Side-chain preferences of a minibinder for an actinomycete polyketide cyclase-like protein

The chemical problem at this site was to cover exposed hydrocarbon while accommodating the charges beside it. The target, an actinomycete protein of the polyketide cyclase / dehydrase and lipid transport family, presented a largely nonpolar helical stretch from V116 to L127, followed by the basic R130 and K134. Nearby, the aromatic loop residue F58 lay next to R60. All structures and outcomes described here were computed, and none was tested experimentally.

Target sequence: MQDVEVRRHVAAPVERVWELATDLEGAPRVVSGIESVEVLTPGPFAVGTRWRETRRIFGRSATEEMTVTAVEPHRSYTTEASGPGVRYVSGFAFAPSAGGGTDVTASFGAEPTTTVARVLGALTAPLGRRAIAKALAQDVADIATAAERG

Starting binder sequence: GDDDEEEEEEVIATLEILFAILEAFAGEDSEEAKEVVVYILNYLFIALEEFKDNPEVRRLARKHLDLIKKNGGPPFPDENIERAFRNMLAI

Co-folded model of the target and the binder:
Amino acid sequence: MQDVEVRRHVAAPVERVWELATDLEGAPRVVSGIESVEVLTPGPFAVGTRWRETRRIFGRSATEEMTVTAVEPHRSYTTEASGPGVRYVSGFAFAPSAGGGTDVTASFGAEPTTTVARVLGALTAPLGRRAIAKALAQDVADIATAAERG
Amino acid sequence: GDDDEEEEEEVIATLEILFAILEAFAGEDSEEAKEVVVYILNYLFIALEEFKDNPEVRRLARKHLDLIKKNGGPPFPDENIERAFRNMLAI
């Protein structure tokens, strides 16, 4: 699995950072990499929440269906998506910092389910991990900027 | 900076290997062939974004796109992707 992890301190309370990170309909206004979001399930952000997320990633627009698979309110959540021969797993964790604010950890991993995905994933991993780390760092920075403004 | 030359050489080598793999699936209408095309297109986007001024990267990217189109492989995932490649390569 090709894991990418980004960590950032955010000068805002954990409740505020959580609200911004989990506001799916507001995401296109906060997260510069997100073009649009279509929420597919009713109700609040919870296990089983599904949405279609369109991103400008790697110079292209791509749409993926995301599902929340785990939630600890104001602490962490996990989402999953599928591609050809691969399962993507993403996570956000939020911890109050000892000096105030919130320490955010964001992660992304690809779990290949086919031989092709395993081989090509390994071949492309050095450049691919760098590109994903940059995109993920931008997502967290955008959330931080929004949280710190308010 | 200093890492760019090493990364360019690695990217060029990877593109050559990916092309050999793409050739192995040329004309094949299978889920494996579709997976190969998707991985290659993703890699081409990243490579062109980072190294679009390198003529060998551009040449190899065009070579991949031509083979995908000529051999009737899986269509681009959507029109936006095909248009993006054409714009980046000025084709």

The 91-residue binder initially made most of its contacts through helix 2, with support from helices 1 and 4. Each variant carried mutations in the binder and was compared with the working design, the best obtained up to that point.

Our model suggested that V36A+I46L enhanced recognition of the target. In helix 2, L46 retained the isoleucine's contacts with target L127 and A131 and added F58, perhaps because leucine branches farther from the backbone. A36 only grazed target L120, against which the valine had packed, and binder I17 and F45 also gave up contacts. Both mutations were carried forward, their contributions unresolved.

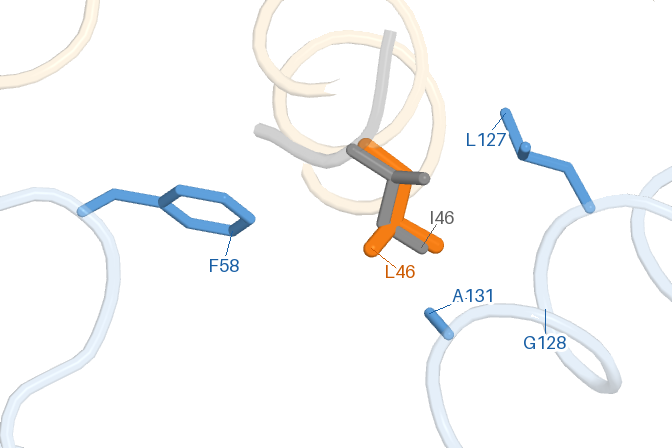
I46L beside target F58, L127, G128 and A131, with the old side chain in gray, the new one in orange and target residues in blue. Only one of the repeated predictions is pictured each time, with dashes for its possible hydrogen bonds; the discussion ignores those that don't recur across predictions.

With I17E+L46A in place, the target was predicted to be engaged less well than by the working design, and no reliable pose emerged. Alanine removed most of the side chain that had bridged target F58, L127 and A131, while glutamate introduced a charge in helix 1 near target L123. Either could have disfavored this nonpolar surface.

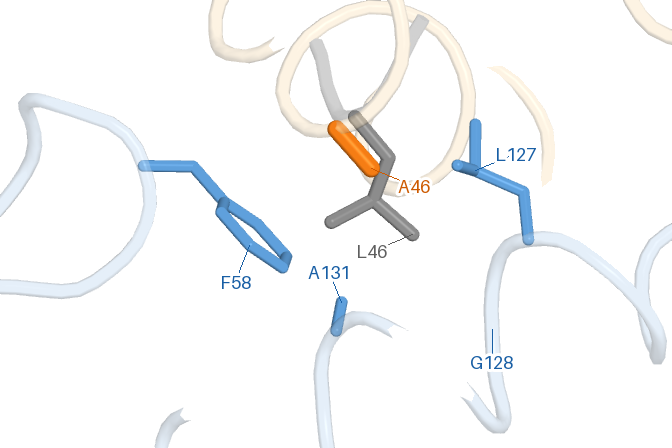
L46A with target F58, L127, G128 and A131.

For L18D+V38A, we expected much weaker binding, and the binder could not be placed with confidence. L18 had lightly touched target L120, L123 and T124, and V38 had brushed target P84. Losing such marginal contacts seemed an insufficient explanation, although aspartate may have been costly to bury or may have destabilized helix 1.

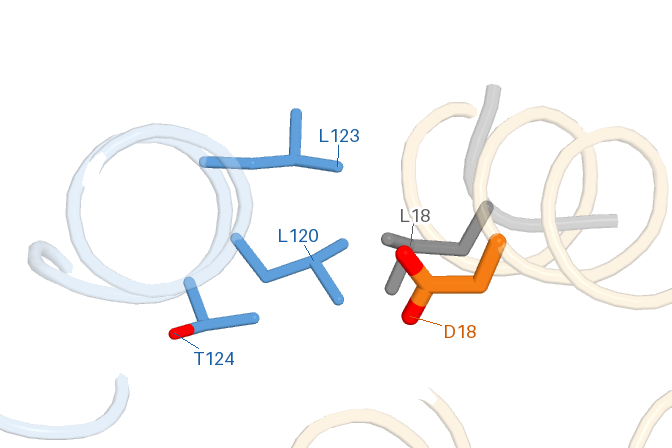
L18D with target L120, L123 and T124.

Modelling suggested that E32M+I81L left recognition essentially unchanged, and the pair was not retained. Methionine lay against target V116 as glutamate had, and leucine took over the contact with target R60 from helix 4. Binder L46 lost contact with target F58 at no evident net cost.

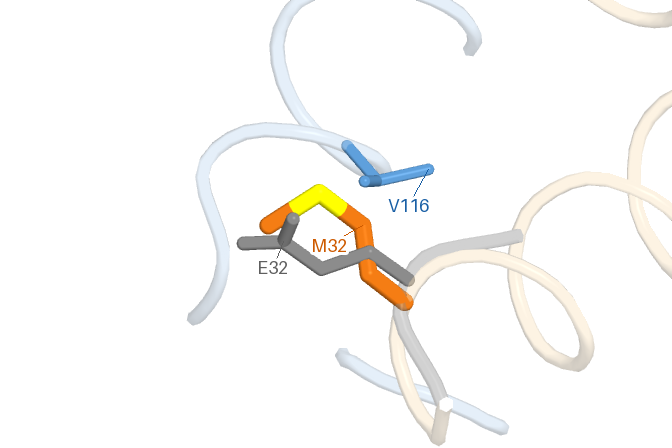
E32M with target V116.

With E32A+A36L+I81N, predicted engagement was poorer, and the pose was uncertain. The mutations shortened the side chain resting on target V116, added bulk near target L120, and set a polar amide where isoleucine had met target R60. Lost packing and crowding were both plausible causes.

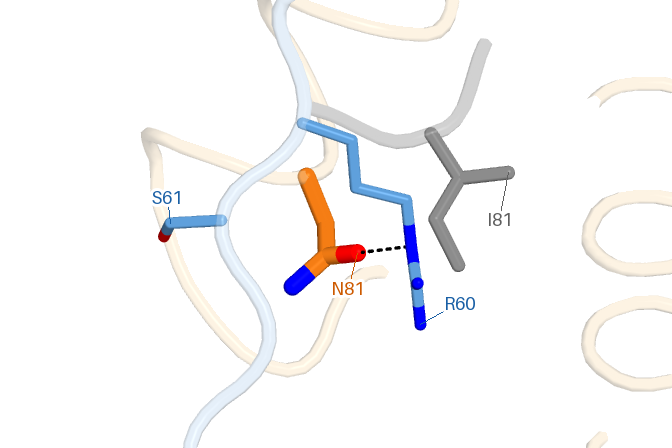
I81N with target R60 and S61.

For I17Y+Y43L+E49M, expected binding was far weaker, with no dependable model of the complex. Binder Y43 had covered target T124 and L127, E49 had lain against target F58, and I17 had skimmed target L123. The smaller leucine may have left the target helix poorly covered, but the other mutations could equally have been responsible.

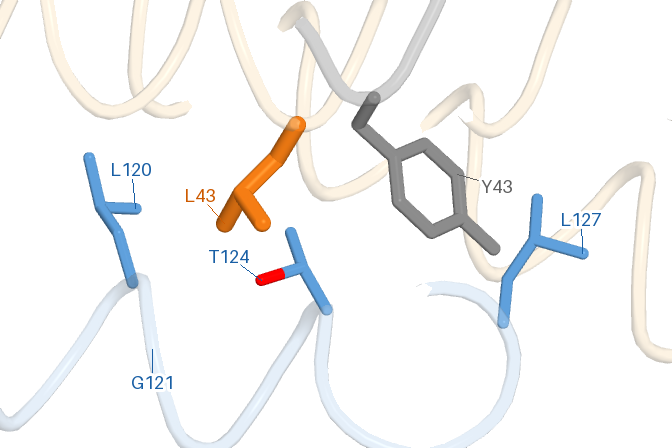
Y43L with target L120, G121, T124 and L127, the variant being overlaid on the earlier design's pose.

The model indicated that F25I+F45M improved recognition, and this variant became the working design. In helix 2, M45 kept the phenylalanine's contact with target F58 and also reached R60, possibly because a flexible chain fitted between them more readily than a ring. Binder I17 again packed against target L123. Position 25 made no persistent target contact in either form, though an indirect contribution remained possible.

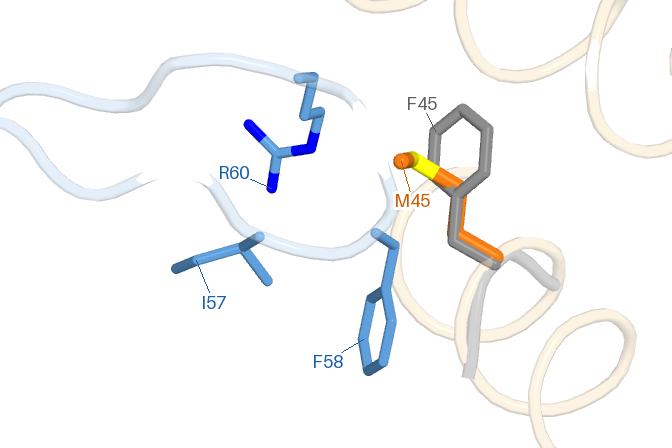
F45M with target I57, F58 and R60.

With L65I+R83F, the target was predicted to be engaged better, and both mutations were kept. Neither position, in helices 3 and 4 respectively, contacted the target consistently before or after. Binder V38 gained packing against target P84, which might have reflected a small adjustment of the fold, but the contacts did not otherwise explain the gain.

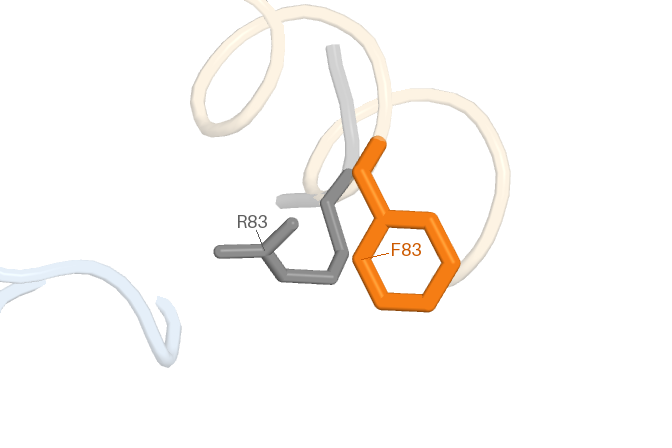
R83F, with no target residue close enough to be drawn.

For E35Y+Y39R+L46F, we expected a large loss of affinity, and no confident placement was found. Binder E35 had hydrogen-bonded to target T114 while packing against P84 and V116, and Y39 had covered target A117, L120 and G121. The variant removed that carboxylate, brought a positive charge to a nonpolar patch, and put a rigid ring beside target L127. Any of these could have disrupted the fit of helix 2.

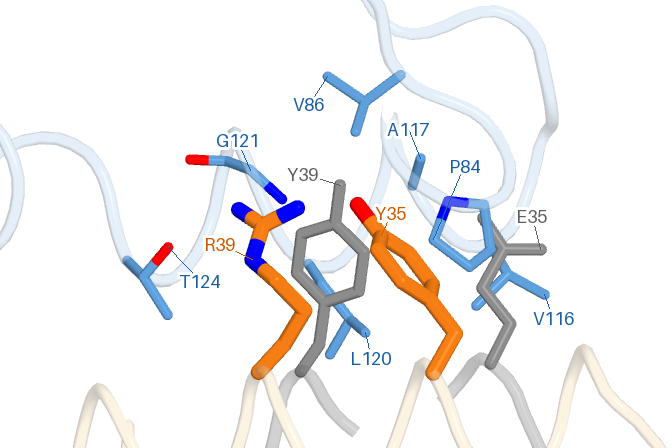
E35Y and Y39R with target P84, V86, V116, A117, L120, G121 and T124.

Our model suggested that L46M+L48F severely hindered recognition. M46 actually reached more of the target, touching F58, G128 and A131 as well as L127, the leucine's only packing partner by this stage. F48 lost the leucine's light contact with target F58. These changes did not account for so large a decline, and showed that broader contact need not mean a better design.

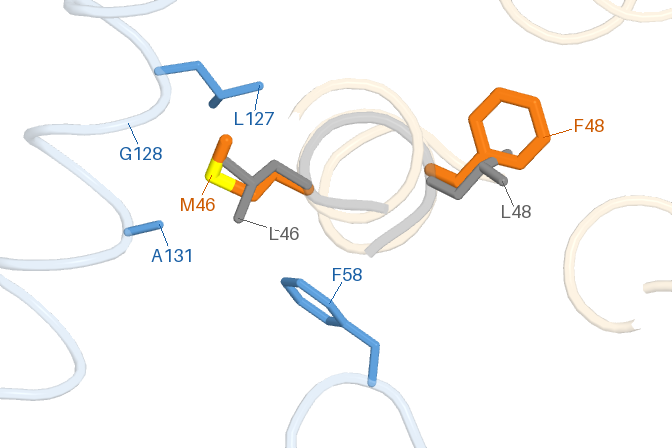
L46M and L48F with target F58, L127, G128 and A131.

With E7M+N42G+P55E, predicted engagement improved, and all three mutations were adopted. In helix 1, M7 gave up the glutamate's salt bridge to target R130 but lay across P126, L127 and R130. Binder D4 now supplied the salt bridge, and V11 gained target L127, while V38 lost target P84. Helix 1 thus appeared to gain nonpolar coverage without sacrificing charge pairing. Positions 42 and 55 had no stable target contacts on either side of the change, but indirect effects could not be excluded.

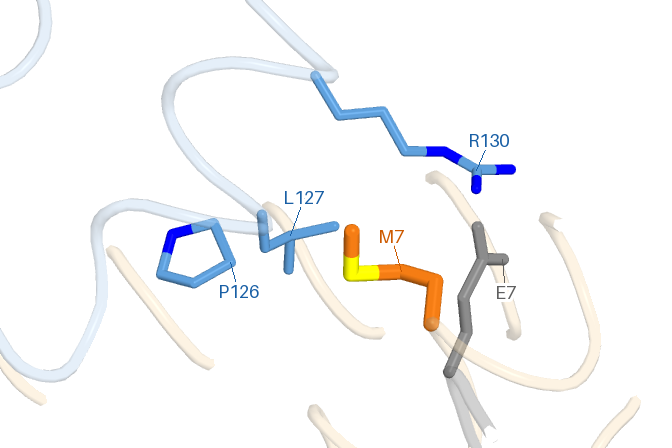
E7M with target P126, L127 and R130.

For A26K+E49D, expected binding was on par with that of the working design, which was retained. Binder E49 had packed against target F58 and hydrogen-bonded to its backbone, whereas the shorter aspartate scarcely reached it. Binder A84 also lost target F58. Loop position 26 remained out of steady contact.

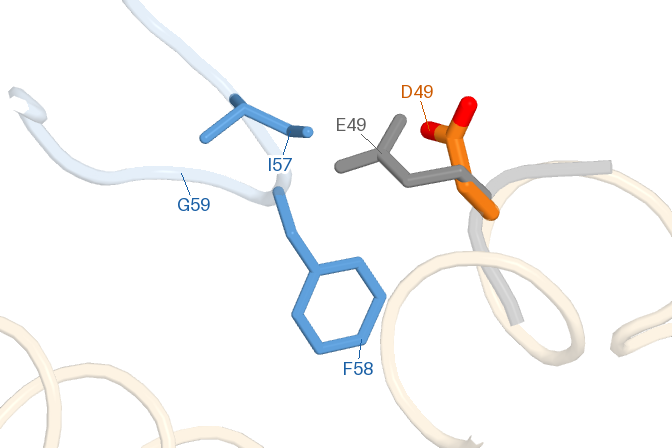
E49D with target I57, F58 and G59.

Modelling suggested that E28S+E49D+P75V had no appreciable effect on recognition, so it too was set aside. Here D49 had no lasting target contact, and neither did loop positions 28 and 75 before or after mutation. Taken with the preceding variant, this implied that the hydrogen bond from binder E49 was dispensable.

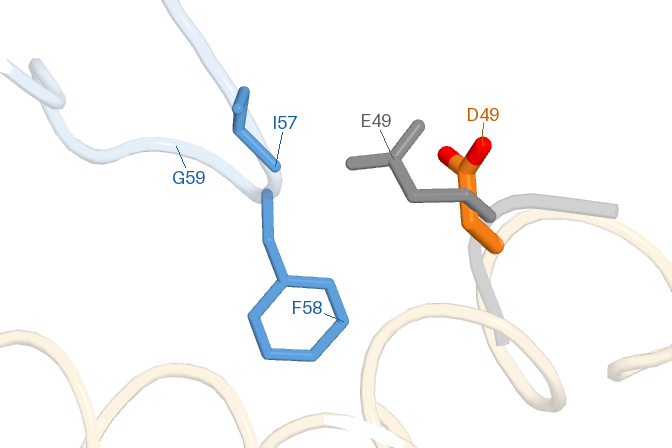
E49D in this variant, with target I57, F58 and G59.

With E8Q+K34Q+N80D, the target was predicted to be engaged about equally well, and the working design stood. Positions 8 and 34 made no regular target contacts. In helix 4, D80 merely grazed target R60, as asparagine had, so the added negative charge yielded no salt bridge.

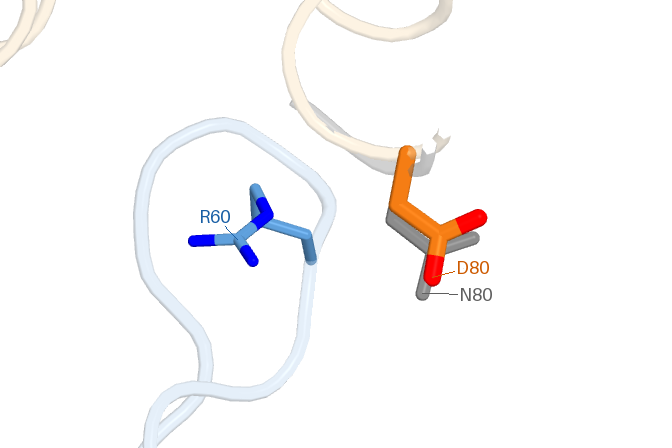
N80D with target R60.

For D4E+A47V+H64N, we expected comparable binding, and the mutations were not adopted. E4 preserved the salt bridge to target R130, position 47 still only brushed target L127, and position 64 stayed out of contact. Binder T14 gained a hydrogen bond to the backbone of target L123, and F51 met target L127, possibly offsetting the loss of binder L48 and A84 from target F58.

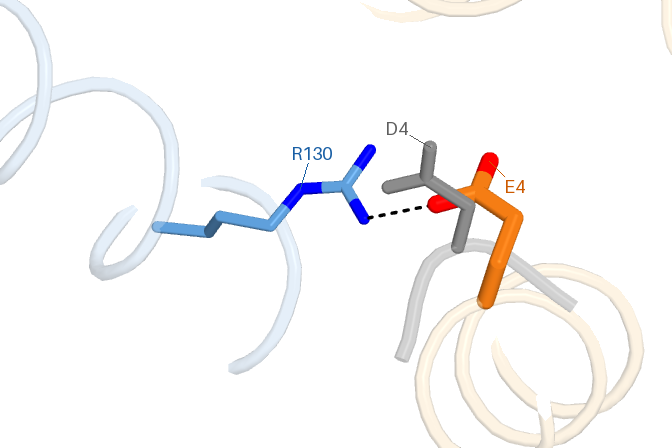
D4E with target R130.

The model indicated that E35D+L48K hindered recognition, and the pair was discarded. The shorter D35 kept target V116 but lost both packing and hydrogen bonding with T114. K48 no longer met target F58, nor did binder A84 and F85, while binder F83 replaced I81 against target R60. Either the shortened acid or the charge introduced near the aromatic ring could have explained the decline.

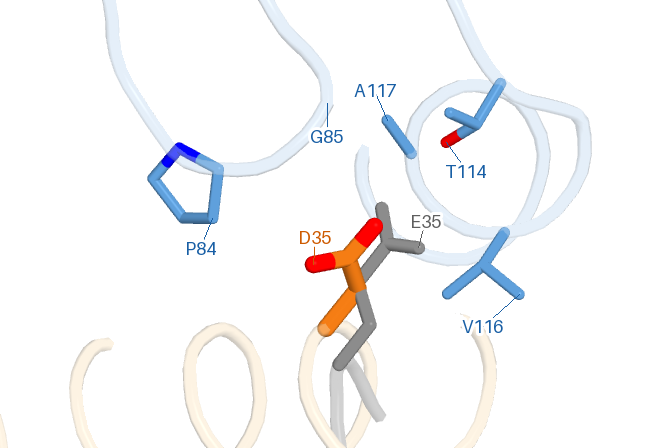
E35D with target P84, G85, T114, V116 and A117.

With A36W+F85M, predicted engagement was worse than for the working design. Tryptophan packed against target V116, V119 and L120, where alanine had made only glancing contact. However, M85 lost the phenylalanine's contact with target F58, as did binder L48 and M88. The bulky indole may have shifted the binder, or the missing ring may have loosened the packing around target F58.

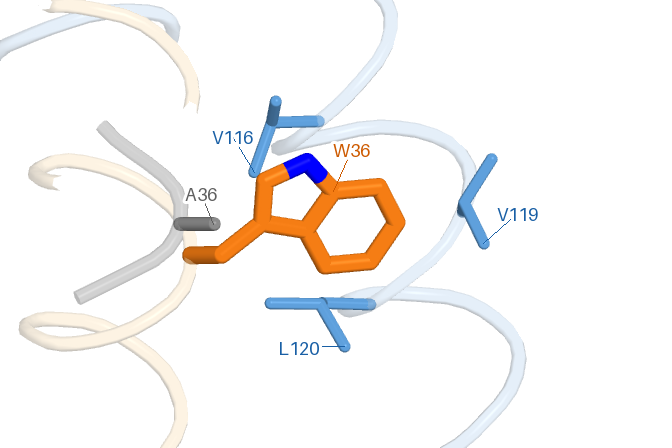
A36W with target V116, V119 and L120.

The best design overall therefore combined E7M+F25I+V36A+N42G+F45M+I46L+P55E+L65I+R83F. It was predicted to bind far better than the starting design, and its interface was modelled with confidence.

Final binder sequence: GDDDEEMEEEVIATLEILFAILEAIAGEDSEEAKEAVVYILGYLMLALEEFKDNEEVRRLARKHIDLIKKNGGPPFPDENIEFAFRNMLAI

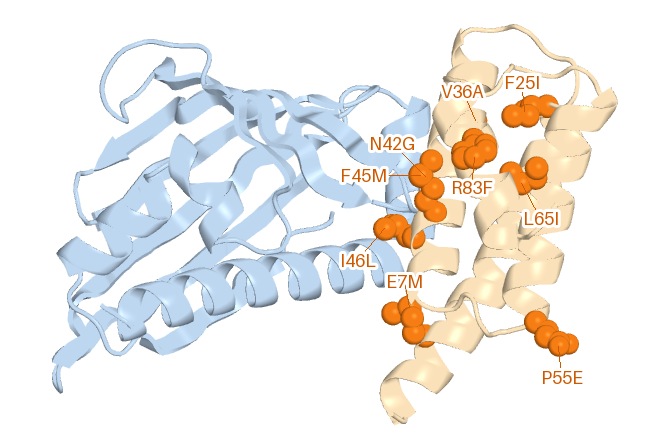
The final complex, with the target in pale blue, the binder in pale orange and side chains that differ from the start as orange spheres.

Overall, the predictions favored nonpolar coverage of the target helix, with binder Y39 over target A117, L120 and G121, Y43 over target T124 and L127, and I17 against target L123. Binder M7, V11 and L46 converged on target L127. Target F58 was surrounded by binder M45, L48, E49, A84, F85 and M88, and target R60 accepted isoleucine or leucine at binder position 81. Acids suited the edges: binder E35 hydrogen-bonded to target T114, aspartate or glutamate at position 4 paired with target R130, E50 with target R130 and K134, and D78 with target R60.

Because mutations were always combined, the individual preferences remained inferences. The predictions favored keeping a small residue at binder position 36, leucine at 46 and 48, glutamate at 35, and aromatic rings at 39, 43 and 85, while positions 32 and 49 allowed some latitude. They argued against introducing charge at the nonpolar positions 17, 18, 39 and 48, and against enlarging a side chain simply to touch more of the target.